Designing an antibody against a DUF4177 domain-containing protein

The target is a DUF4177 domain-containing protein, possibly just one domain of it. Its binding site combines a helical face with neighbouring strands. Every structure and every effect on binding described here comes from computer prediction, not from laboratory experiment.

Target sequence: MKYENTYLVFDVTKGPKTIIETLNAYGDEGWLCSSMLNIAGTNIVAFLTRALDEPKTEEKPSKEEEKINKLWSSGE

Starting antibody Fv: VH: EVQLLESGGGLVQPGGSLRLSCAASGFSIRIIFMSWVRQAPGKGLEWVSAILPVHGDTYYADSVKGRFTISRDNSKNTLYLQMNSLRAEDTAVYYCAKGIYPDPFFDFWGQGTLVTVSS VL: DIVMTQSPDSLAVSLGERATINCKSSQSLLDSVLNGNRLAWYQQKPGQPPKLLIYWASTRASGVPDRFSGSGSGTDFTLTISSLQAEDVAVYYCQQALSLPLTFGQGTKVEIK

Predicted complex (target, then binder):
């Protein structure tokens, strides 16, 4: 599993709503905030990470896996 | 795979209007610094306009301010440039460009769409 | 506006030799929060869109050969092609990413001697 990373810079004077909205927008695209740093009391730098290059067939289980899951769900 | 495909260019007379589109795939334009950059025939690169990630603030070069409007439709993952009151000096290939999160270092560019303004 | 000035306007270099392109900005490109220089280099071949080579002054973009390197800080920056190859014939642009409007240098055409 590979990961990509990036950052965001926030102005502390804009308040928490802008920060939360931005983090949620990135979160909708798979970015997770991993850490935050205060810079000189005026800015926050947030580091974000996201999984890159899904290691296997990502979207759906095989037909066989799906059949097994259904059996488990029905209490076989 | 990241792809940007511009369309909407063409021949137009001075004073006319065109709307450029840039269909994006492989990433979400909502969280990206998206820009239009133009290049007049035989000339260098000129930044035209940008829409900032998330909150969507828009910015324009002085040469187009008041005449061009950048917008995006996040549900269609498409960037637009409405160009009004076109002038001969607006003749150029217009590129759609994607920044590296969240910065305007443009790692992917479309092939460009030609806008020709002549009478 | 930050003015970006490249030198030379054109450059002829023999295959395998070093090519050096300079870019000077009218203001420092240092981002004081992130402590890095907001400068990029692009390569453009005829009939093609620009391709990102270097960003943050010295970081190579994905897939860019090791022969391309960026250096410099503040207002003075350099793109170096350590051993020029035939496929490196192109126009090269620097770009500042510190403030809007974003601005590019006028371009440097690199040719084989």
């Amino acid at each position: 599993m590979k990961y990509e990373n990036t950052y965001l810079v926030f102005d502390v004077t804009k308040g928490p709503k802008t920060i939360i909205e931005t983090l949620n927008a990135y979160g909708d695209e798979g970015w997770l905030c991993s850490s935050m740093l205060n810079i000189a009391g005026t800015n926050i730098v947030a580091f974000l990470t996201r999984a890159l290059d899904e290691p296997k067939t990502e979207e759906k289980p095989s037909k066989e896996e799906e059949k097994i899951n259904k059996l488990w769900s029905s209490g076989e | 795979e990241v792809q940007l495909l511009e369309s909407g260019g063409g021949l137009v007379q001075p004073g006319g209007s065109l709307r450029l589109s840039c269909a994006a795939s492989g990433f979400s334009i909502r969280i990206i610094f998206m820009s239009w950059v133009r290049q007049a025939p035989g000339k260098g690169l000129e930044w035209v306009s940008a829409i900032l990630p998330v909150h969507g603030d828009t910015y324009y070069a002085d040469s187009v301010k008041g005449r061009f409007t950048i917008s995006r439709d996040n549900s269609k993952n498409t960037l637009y440039l409405q160009m009004n009151s076109l002038r001969a000096e607006d003749t150029a290939v217009y590129y759609c460009a994607k920044g590296i999160y969240p910065d305007p270092f443009f790692d992917f560019w479309g092939q460009g769409t030609l806008v020709t303004v002549s009478s | 506006d930050i003015v970006m000035t490249q030198s030379p306007d054109s450059l002829a270099v023999s295959l395998g030799e070093r090519a050096t392109i300079n870019c000077k900005s009218s203001q420092s490109l240092l981002d004081s929060v992130l402590n890095g220089n907001r400068l990029a280099w692009y390569q453009q071949k005829p009939g093609q869109p620009p391709k990102l080579l270097i960003y943050w002054a010295s970081t190579r973009a994905s897939g860019v050969p090791d022969r391309f390197s960026g250096s410099g800080s503040g207002t003075d920056f350099t793109l170096t092609i350590s051993s020029l190859q035939a496929e490196d014939v192109a126009v090269y642009y620097c770009q500042q990413a510190l403030s809007l409007p974003l601005t590019f240098g006028q371009g440097t055409k690199v040719e084989i001697k």

Residues are numbered sequentially along each chain, not by an antibody scheme. At the start, heavy-chain S28, R30, I31, V54 and H55 meet the target's helical face, from T18 to E29. Heavy-chain Y101, P102 and D103 lie by target T6, Y7 and L8, while light-chain V33 and L34 cover target Y7, V9, I39, N43 and V45. Each trial is built on and compared with the current lead, initially the starting design.

Trial 1, heavy-chain D103→L + light-chain V33→Y, is predicted to weaken binding greatly. The model cannot place this variant reliably. Leucine cannot reproduce aspartate's hydrogen bond to target Y7, and tyrosine may be too bulky where valine rested against target I39 and N43.

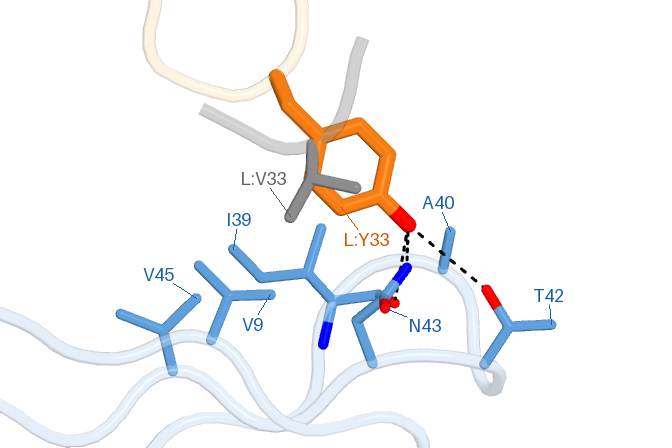
Light-chain V33→Y near target I39 and N43, with the old side chain gray, the new one orange and target residues blue. The close-ups each come from a single predicted structure, whose polar contacts are dashed; some don't hold up in repeat predictions, and the text doesn't count them.

Trial 2 combines heavy-chain S28→N + R30→Y + light-chain L34→Q, and predicted binding weakens. No dependable pose emerges. The replacements remove a serine hydrogen-bonded to target E29, an arginine forming a salt bridge with target D28, and a leucine against the strands. Any of these could matter.

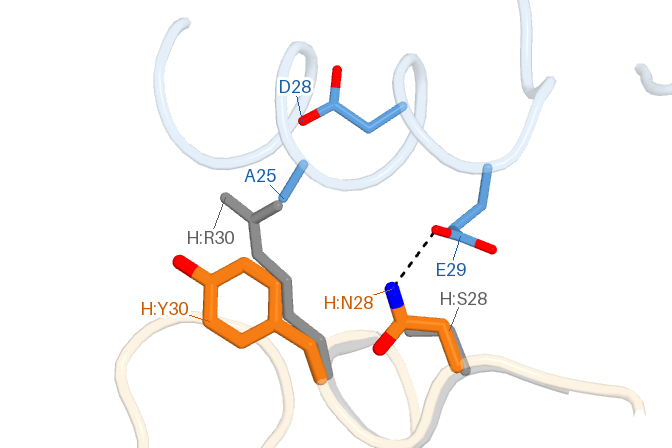
Heavy-chain S28→N + R30→Y beside target A25, D28 and E29.

In trial 3, heavy-chain D103→E + light-chain L34→Q is predicted to weaken binding. The antibody adopts a different pose. Glutamate still hydrogen-bonds to target Y7 but no longer nestles against it. Glutamine keeps leucine's contact with Y7 while losing target V9 and V45, so reduced nonpolar contact may contribute.

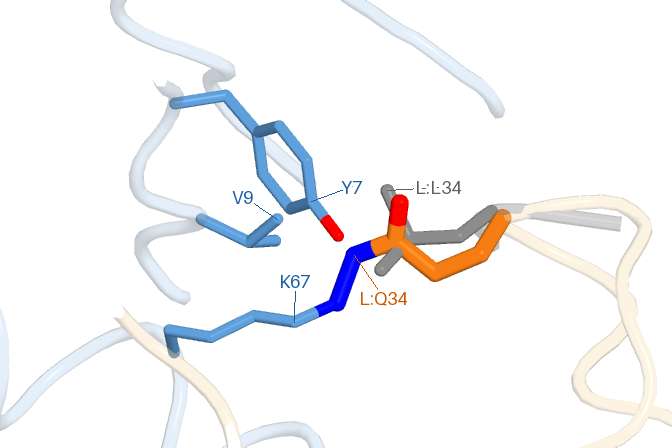
Light-chain L34→Q near target Y7 and V9, with the old binder laid onto the new pose.

Weaker binding is predicted for trial 4, heavy-chain P102→I + D103→H. Histidine preserves aspartate's interactions with target Y7, but isoleucine touches only target L8, where proline also reached Y7. The pose shifts, perhaps because larger side chains fit this part of the loop less well.

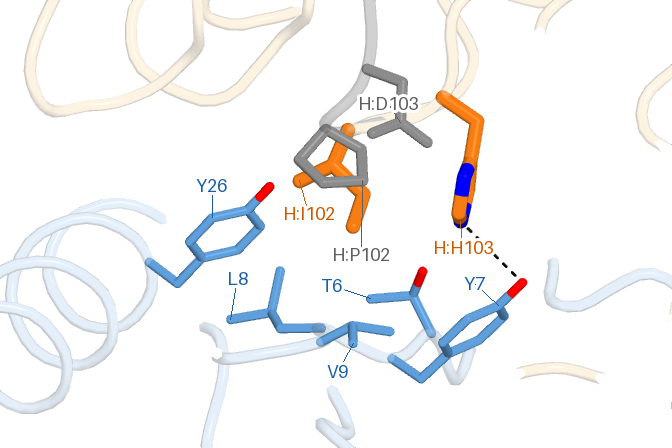
Heavy-chain P102→I + D103→H beside target Y7 and L8.

Trial 5, heavy-chain D103→A + light-chain V33→I, is predicted to weaken binding. Isoleucine retains valine's contacts with target I39 and N43, whereas alanine loses hold of target Y7, and the pose moves. The missing hydrogen bond is the likelier cause.

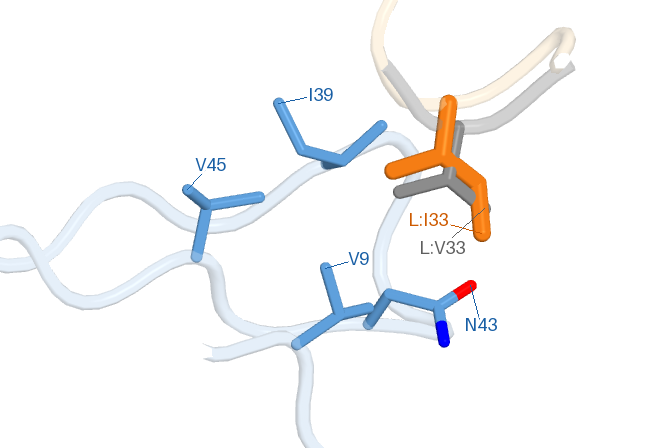
Light-chain V33→I near target I39 and N43.

With heavy-chain R30→E + P53→N + Y101→L, trial 6 lowers predicted binding. Glutamate gives up the salt bridge to target D28 and puts negative charge near target E29. Leucine keeps the backbone hydrogen bond to target T6, but lacks the hydroxyl to bond with target R50. Asparagine loses proline's faint contact with target Y26. In the shifted pose, light-chain R38 gains a hydrogen bond to target Y7, but heavy-chain I31, V54 and H55 all lose helical contacts.

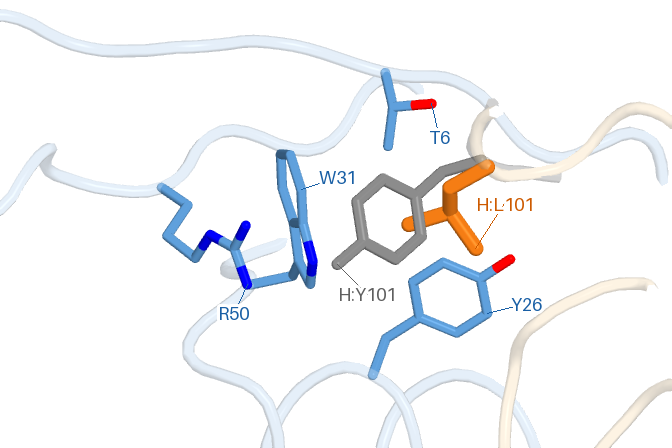
Heavy-chain Y101→L among target T6, Y26, W31 and R50.

Trial 7 makes heavy-chain S28→Y + H55→R and is predicted to weaken binding. Its pose is uncertain. Serine hydrogen-bonded to target E29 and histidine to target T22, and the larger side chains may not suit those distances.

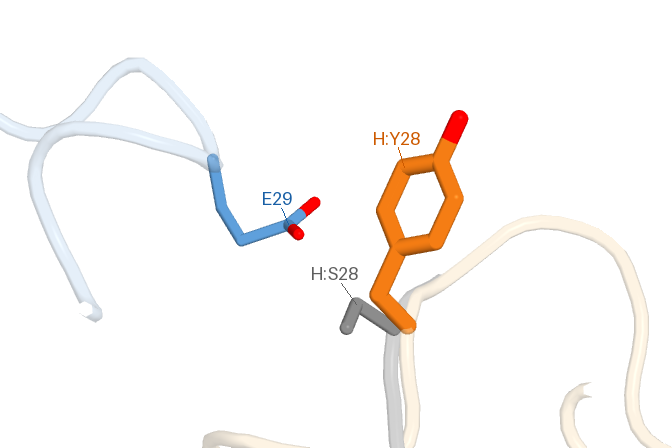
Heavy-chain S28→Y near target E29, with the variant laid onto the earlier pose.

Trial 8, heavy-chain P102→S + light-chain V33→I + L34→R, is predicted to strengthen binding. Arginine loses leucine's contact with target V45, but still lies against target Y7 and V9 and adds a hydrogen bond to Y7. Its long stem and polar tip plausibly suit both needs. Serine leaves target Y7 and L8 and only grazes Y26, while isoleucine touches target N43 alone. No single replacement can be credited, and all three enter the current lead.

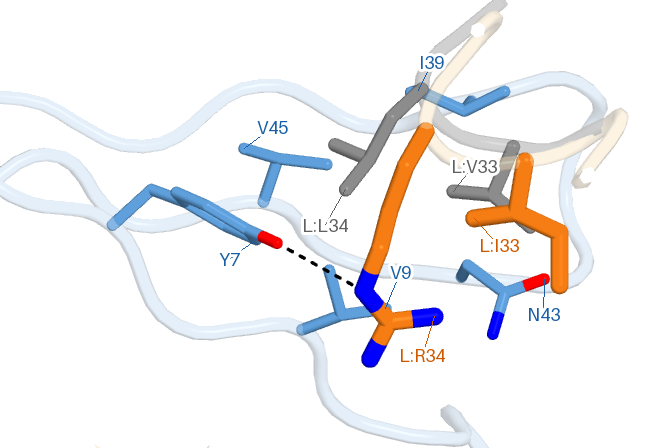
Light-chain L34→R + V33→I beside target Y7, V9 and N43.

For trial 9, heavy-chain R30→Y + V54→K, predicted binding falls sharply. The model finds no trustworthy arrangement. The salt bridge to target D28 is removed, and a long, charged lysine probably fits poorly where valine sat against target T22, A25 and Y26.

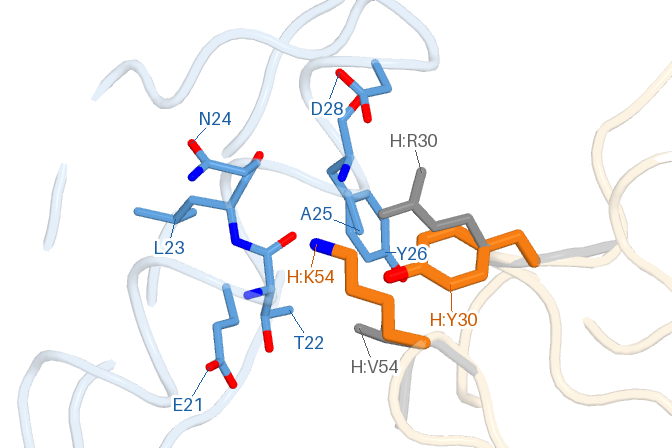
Heavy-chain V54→K + R30→Y near target T22, A25, Y26 and D28, with the variant laid onto the earlier pose.

Trial 10, heavy-chain I31→N + H55→N + light-chain I33→H, is predicted to weaken binding severely. New contacts cannot be read with confidence. Both isoleucines become polar, which may be especially costly at heavy-chain 31, formerly against target A25, Y26 and E29.

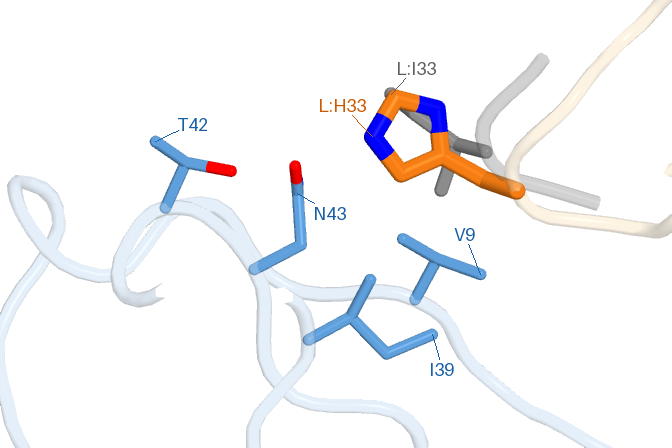
Light-chain I33→H near target I39 and N43, with the variant laid onto the earlier pose.

In trial 11, light-chain I33→R + R34→S weakens predicted binding. Arginine at 33 keeps target N43 and reaches V9, but serine at 34 makes no lasting contact. Heavy-chain Y101 gains a hydrogen bond to target E4, and light-chain R38 and W56 engage target Y7. These gains apparently do not make up for losing the arginine at 34.

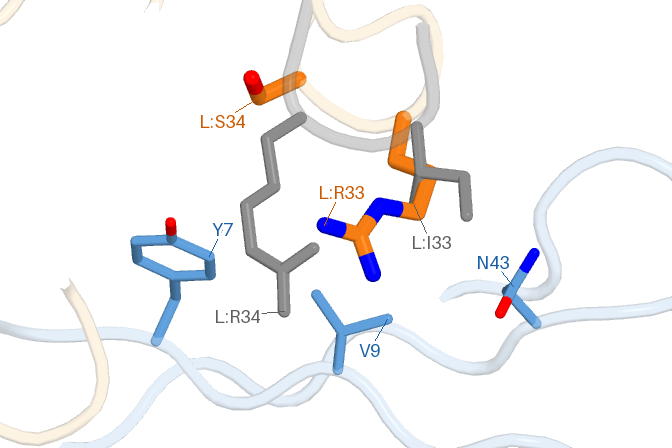
Light-chain I33→R + R34→S beside target Y7, V9 and N43.

Much weaker binding is predicted for trial 12, heavy-chain S28→E + R30→S. The pose is unresolved. Adding an acid and removing a base beside target D28 and E29 probably turns attraction into repulsion.

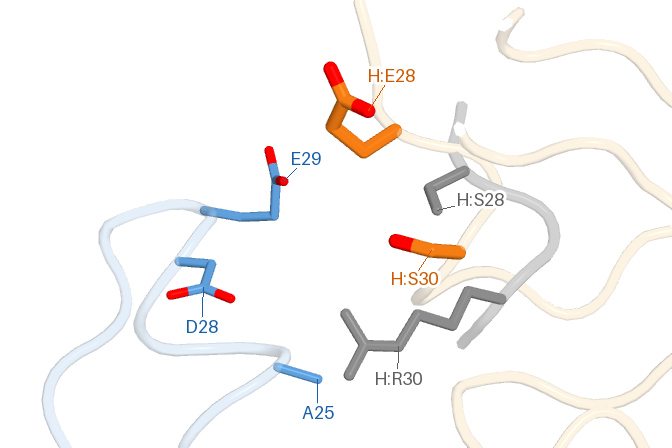
Heavy-chain S28→E + R30→S near target D28 and E29.

Trial 13, heavy-chain R30→Y + light-chain I33→P, is predicted to weaken binding. The pose shifts, though tyrosine still touches target A25 and proline target N43. The lost salt bridge to target D28 is a plausible cause, but proline may also constrain its loop.

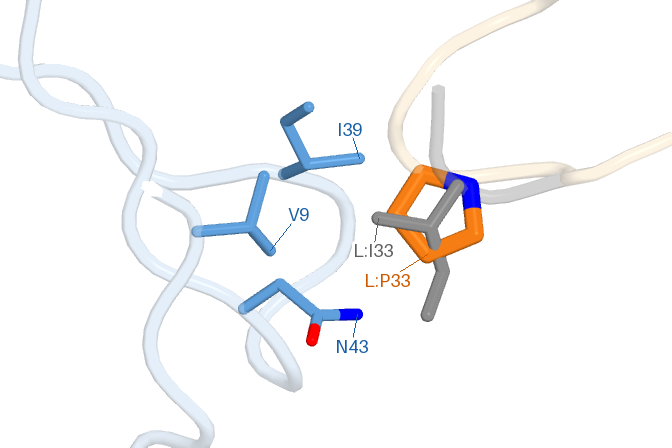
Light-chain I33→P near target V9, I39 and N43.

Trial 14 brings heavy-chain V54→K + H55→F + Y101→R, and predicted binding drops steeply. No reliable complex results. Lysine again displaces the compact valine, phenylalanine cannot supply histidine's hydrogen bond, and arginine may be repelled by target R50, tyrosine's former partner.

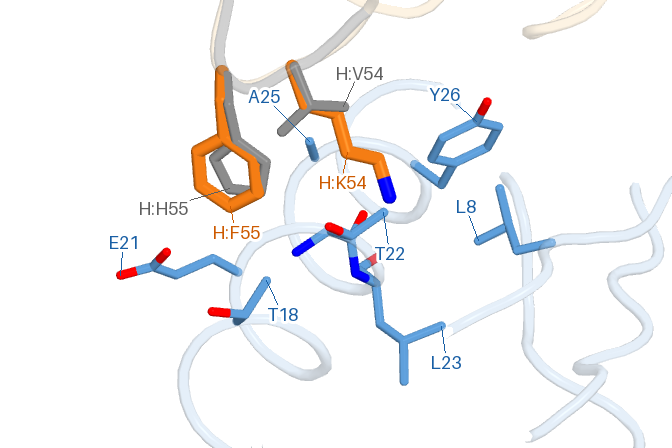
Heavy-chain V54→K + H55→F near target T18, T22 and Y26, with the variant laid onto the earlier pose.

Heavy-chain I31→H + Y101→T, trial 15, is predicted to weaken binding greatly. The placement is again doubtful. Histidine may fit isoleucine's niche poorly, and threonine is probably too short to span target T6, W31 and R50.

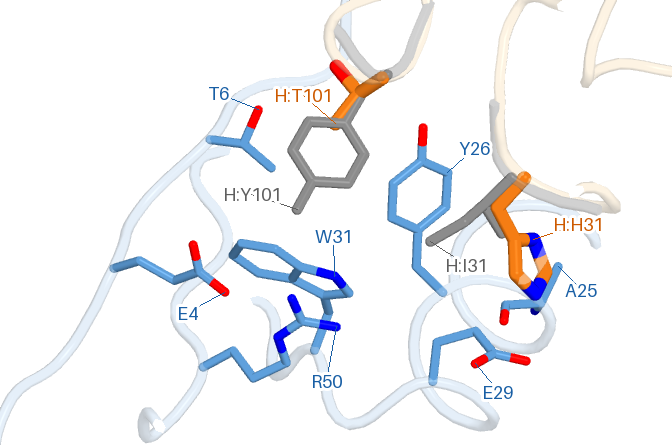
Heavy-chain I31→H + Y101→T near target T6, Y26, W31 and R50, with the variant laid onto the earlier pose.

In trial 16, heavy-chain I31→A + light-chain R34→P causes a large predicted loss of binding. Alanine keeps only a contact with target Y26, and proline touches target Y7 without the hydrogen bond or the reach to V9. As the pose shifts, heavy-chain S28, V54 and H55 lose helical contacts, which seems to outweigh gains at target E4 and I39.

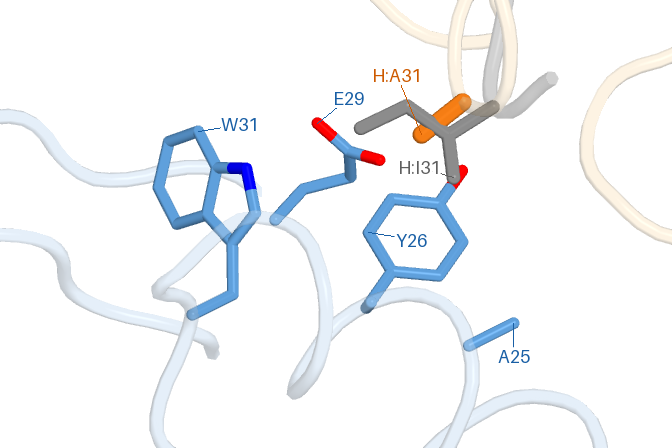
Heavy-chain I31→A near target A25, Y26 and E29.

Trial 17, heavy-chain I100→Y + F105→W, is predicted to strengthen binding. Neither original residue held a steady target contact. Tyrosine only brushes target N5 and T6, and tryptophan makes no stable contact. Light-chain R38 gains a hydrogen bond to target Y7, but that bond also appeared in trials 6 and 11, so it is no full explanation. The larger rings may support the loop. Both join the current lead.

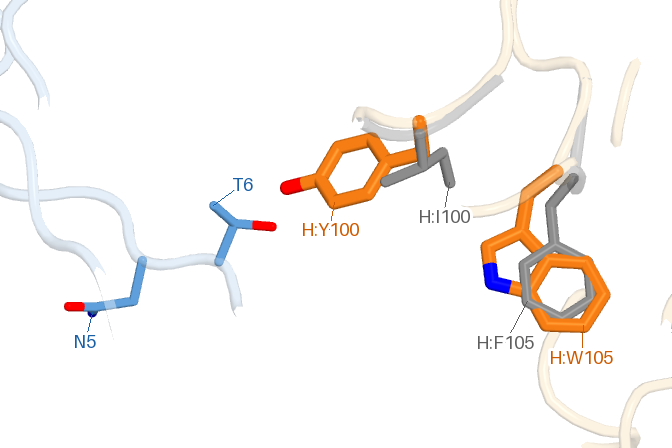
Heavy-chain I100→Y + F105→W with target N5 and T6, the old binder laid onto the new pose.

Stronger binding is predicted for trial 18, light-chain L30→Y + S99→T. Neither position holds a steady target contact before or after. Heavy-chain S102 gains a hydrogen bond to the backbone of target Y7, suggesting an indirect effect on loop positioning. Both replacements are kept.

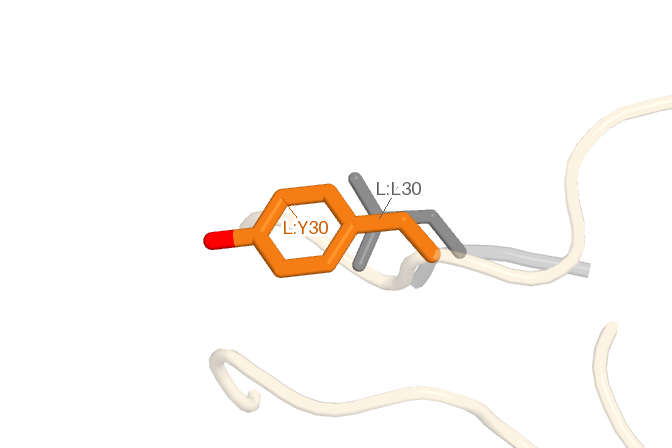
Light-chain L30→Y, with no target residue close enough to be drawn.

The best design carries the replacements from trials 8, 17 and 18. It is predicted to bind far more strongly than the start, with a confidently modelled interface.

Final sequence: VH: EVQLLESGGGLVQPGGSLRLSCAASGFSIRIIFMSWVRQAPGKGLEWVSAILPVHGDTYYADSVKGRFTISRDNSKNTLYLQMNSLRAEDTAVYYCAKGYYSDPWFDFWGQGTLVTVSS VL: DIVMTQSPDSLAVSLGERATINCKSSQSLYDSIRNGNRLAWYQQKPGQPPKLLIYWASTRASGVPDRFSGSGSGTDFTLTISSLQAEDVAVYYCQQALTLPLTFGQGTKVEIK

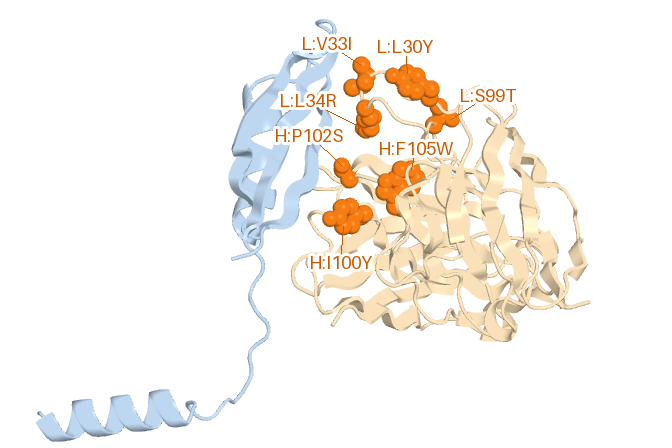
The final complex, with the target pale blue, the binder pale orange and side chains that differ from the start as orange spheres.

Because replacements always came in groups, the preferences at single positions are inferences. On the helical face, the predictions favor heavy-chain S28 and a positive R30 opposite target E29 and D28. They favor branched, nonpolar heavy-chain I31 and V54 against target A25 and Y26, with heavy-chain H55 hydrogen-bonding nearby, finally to target E21.

On the strands, they favor heavy-chain Y101, whose ring meets target T6 and W31 and whose hydroxyl reaches target R50. Target Y7 gathers hydrogen bonds from heavy-chain S102 and D103 and light-chain R34 and R38, while an aliphatic residue at light-chain 33 covers target I39 and N43. Aromatic residues at heavy-chain 100 and 105 and light-chain 30 may help indirectly. The predictions disfavor acids near target D28 and E29, lysine at heavy-chain 54, polar or tiny residues at heavy-chain 31, and side chains that give up their hold on target Y7 at heavy-chain 103 or light-chain 34.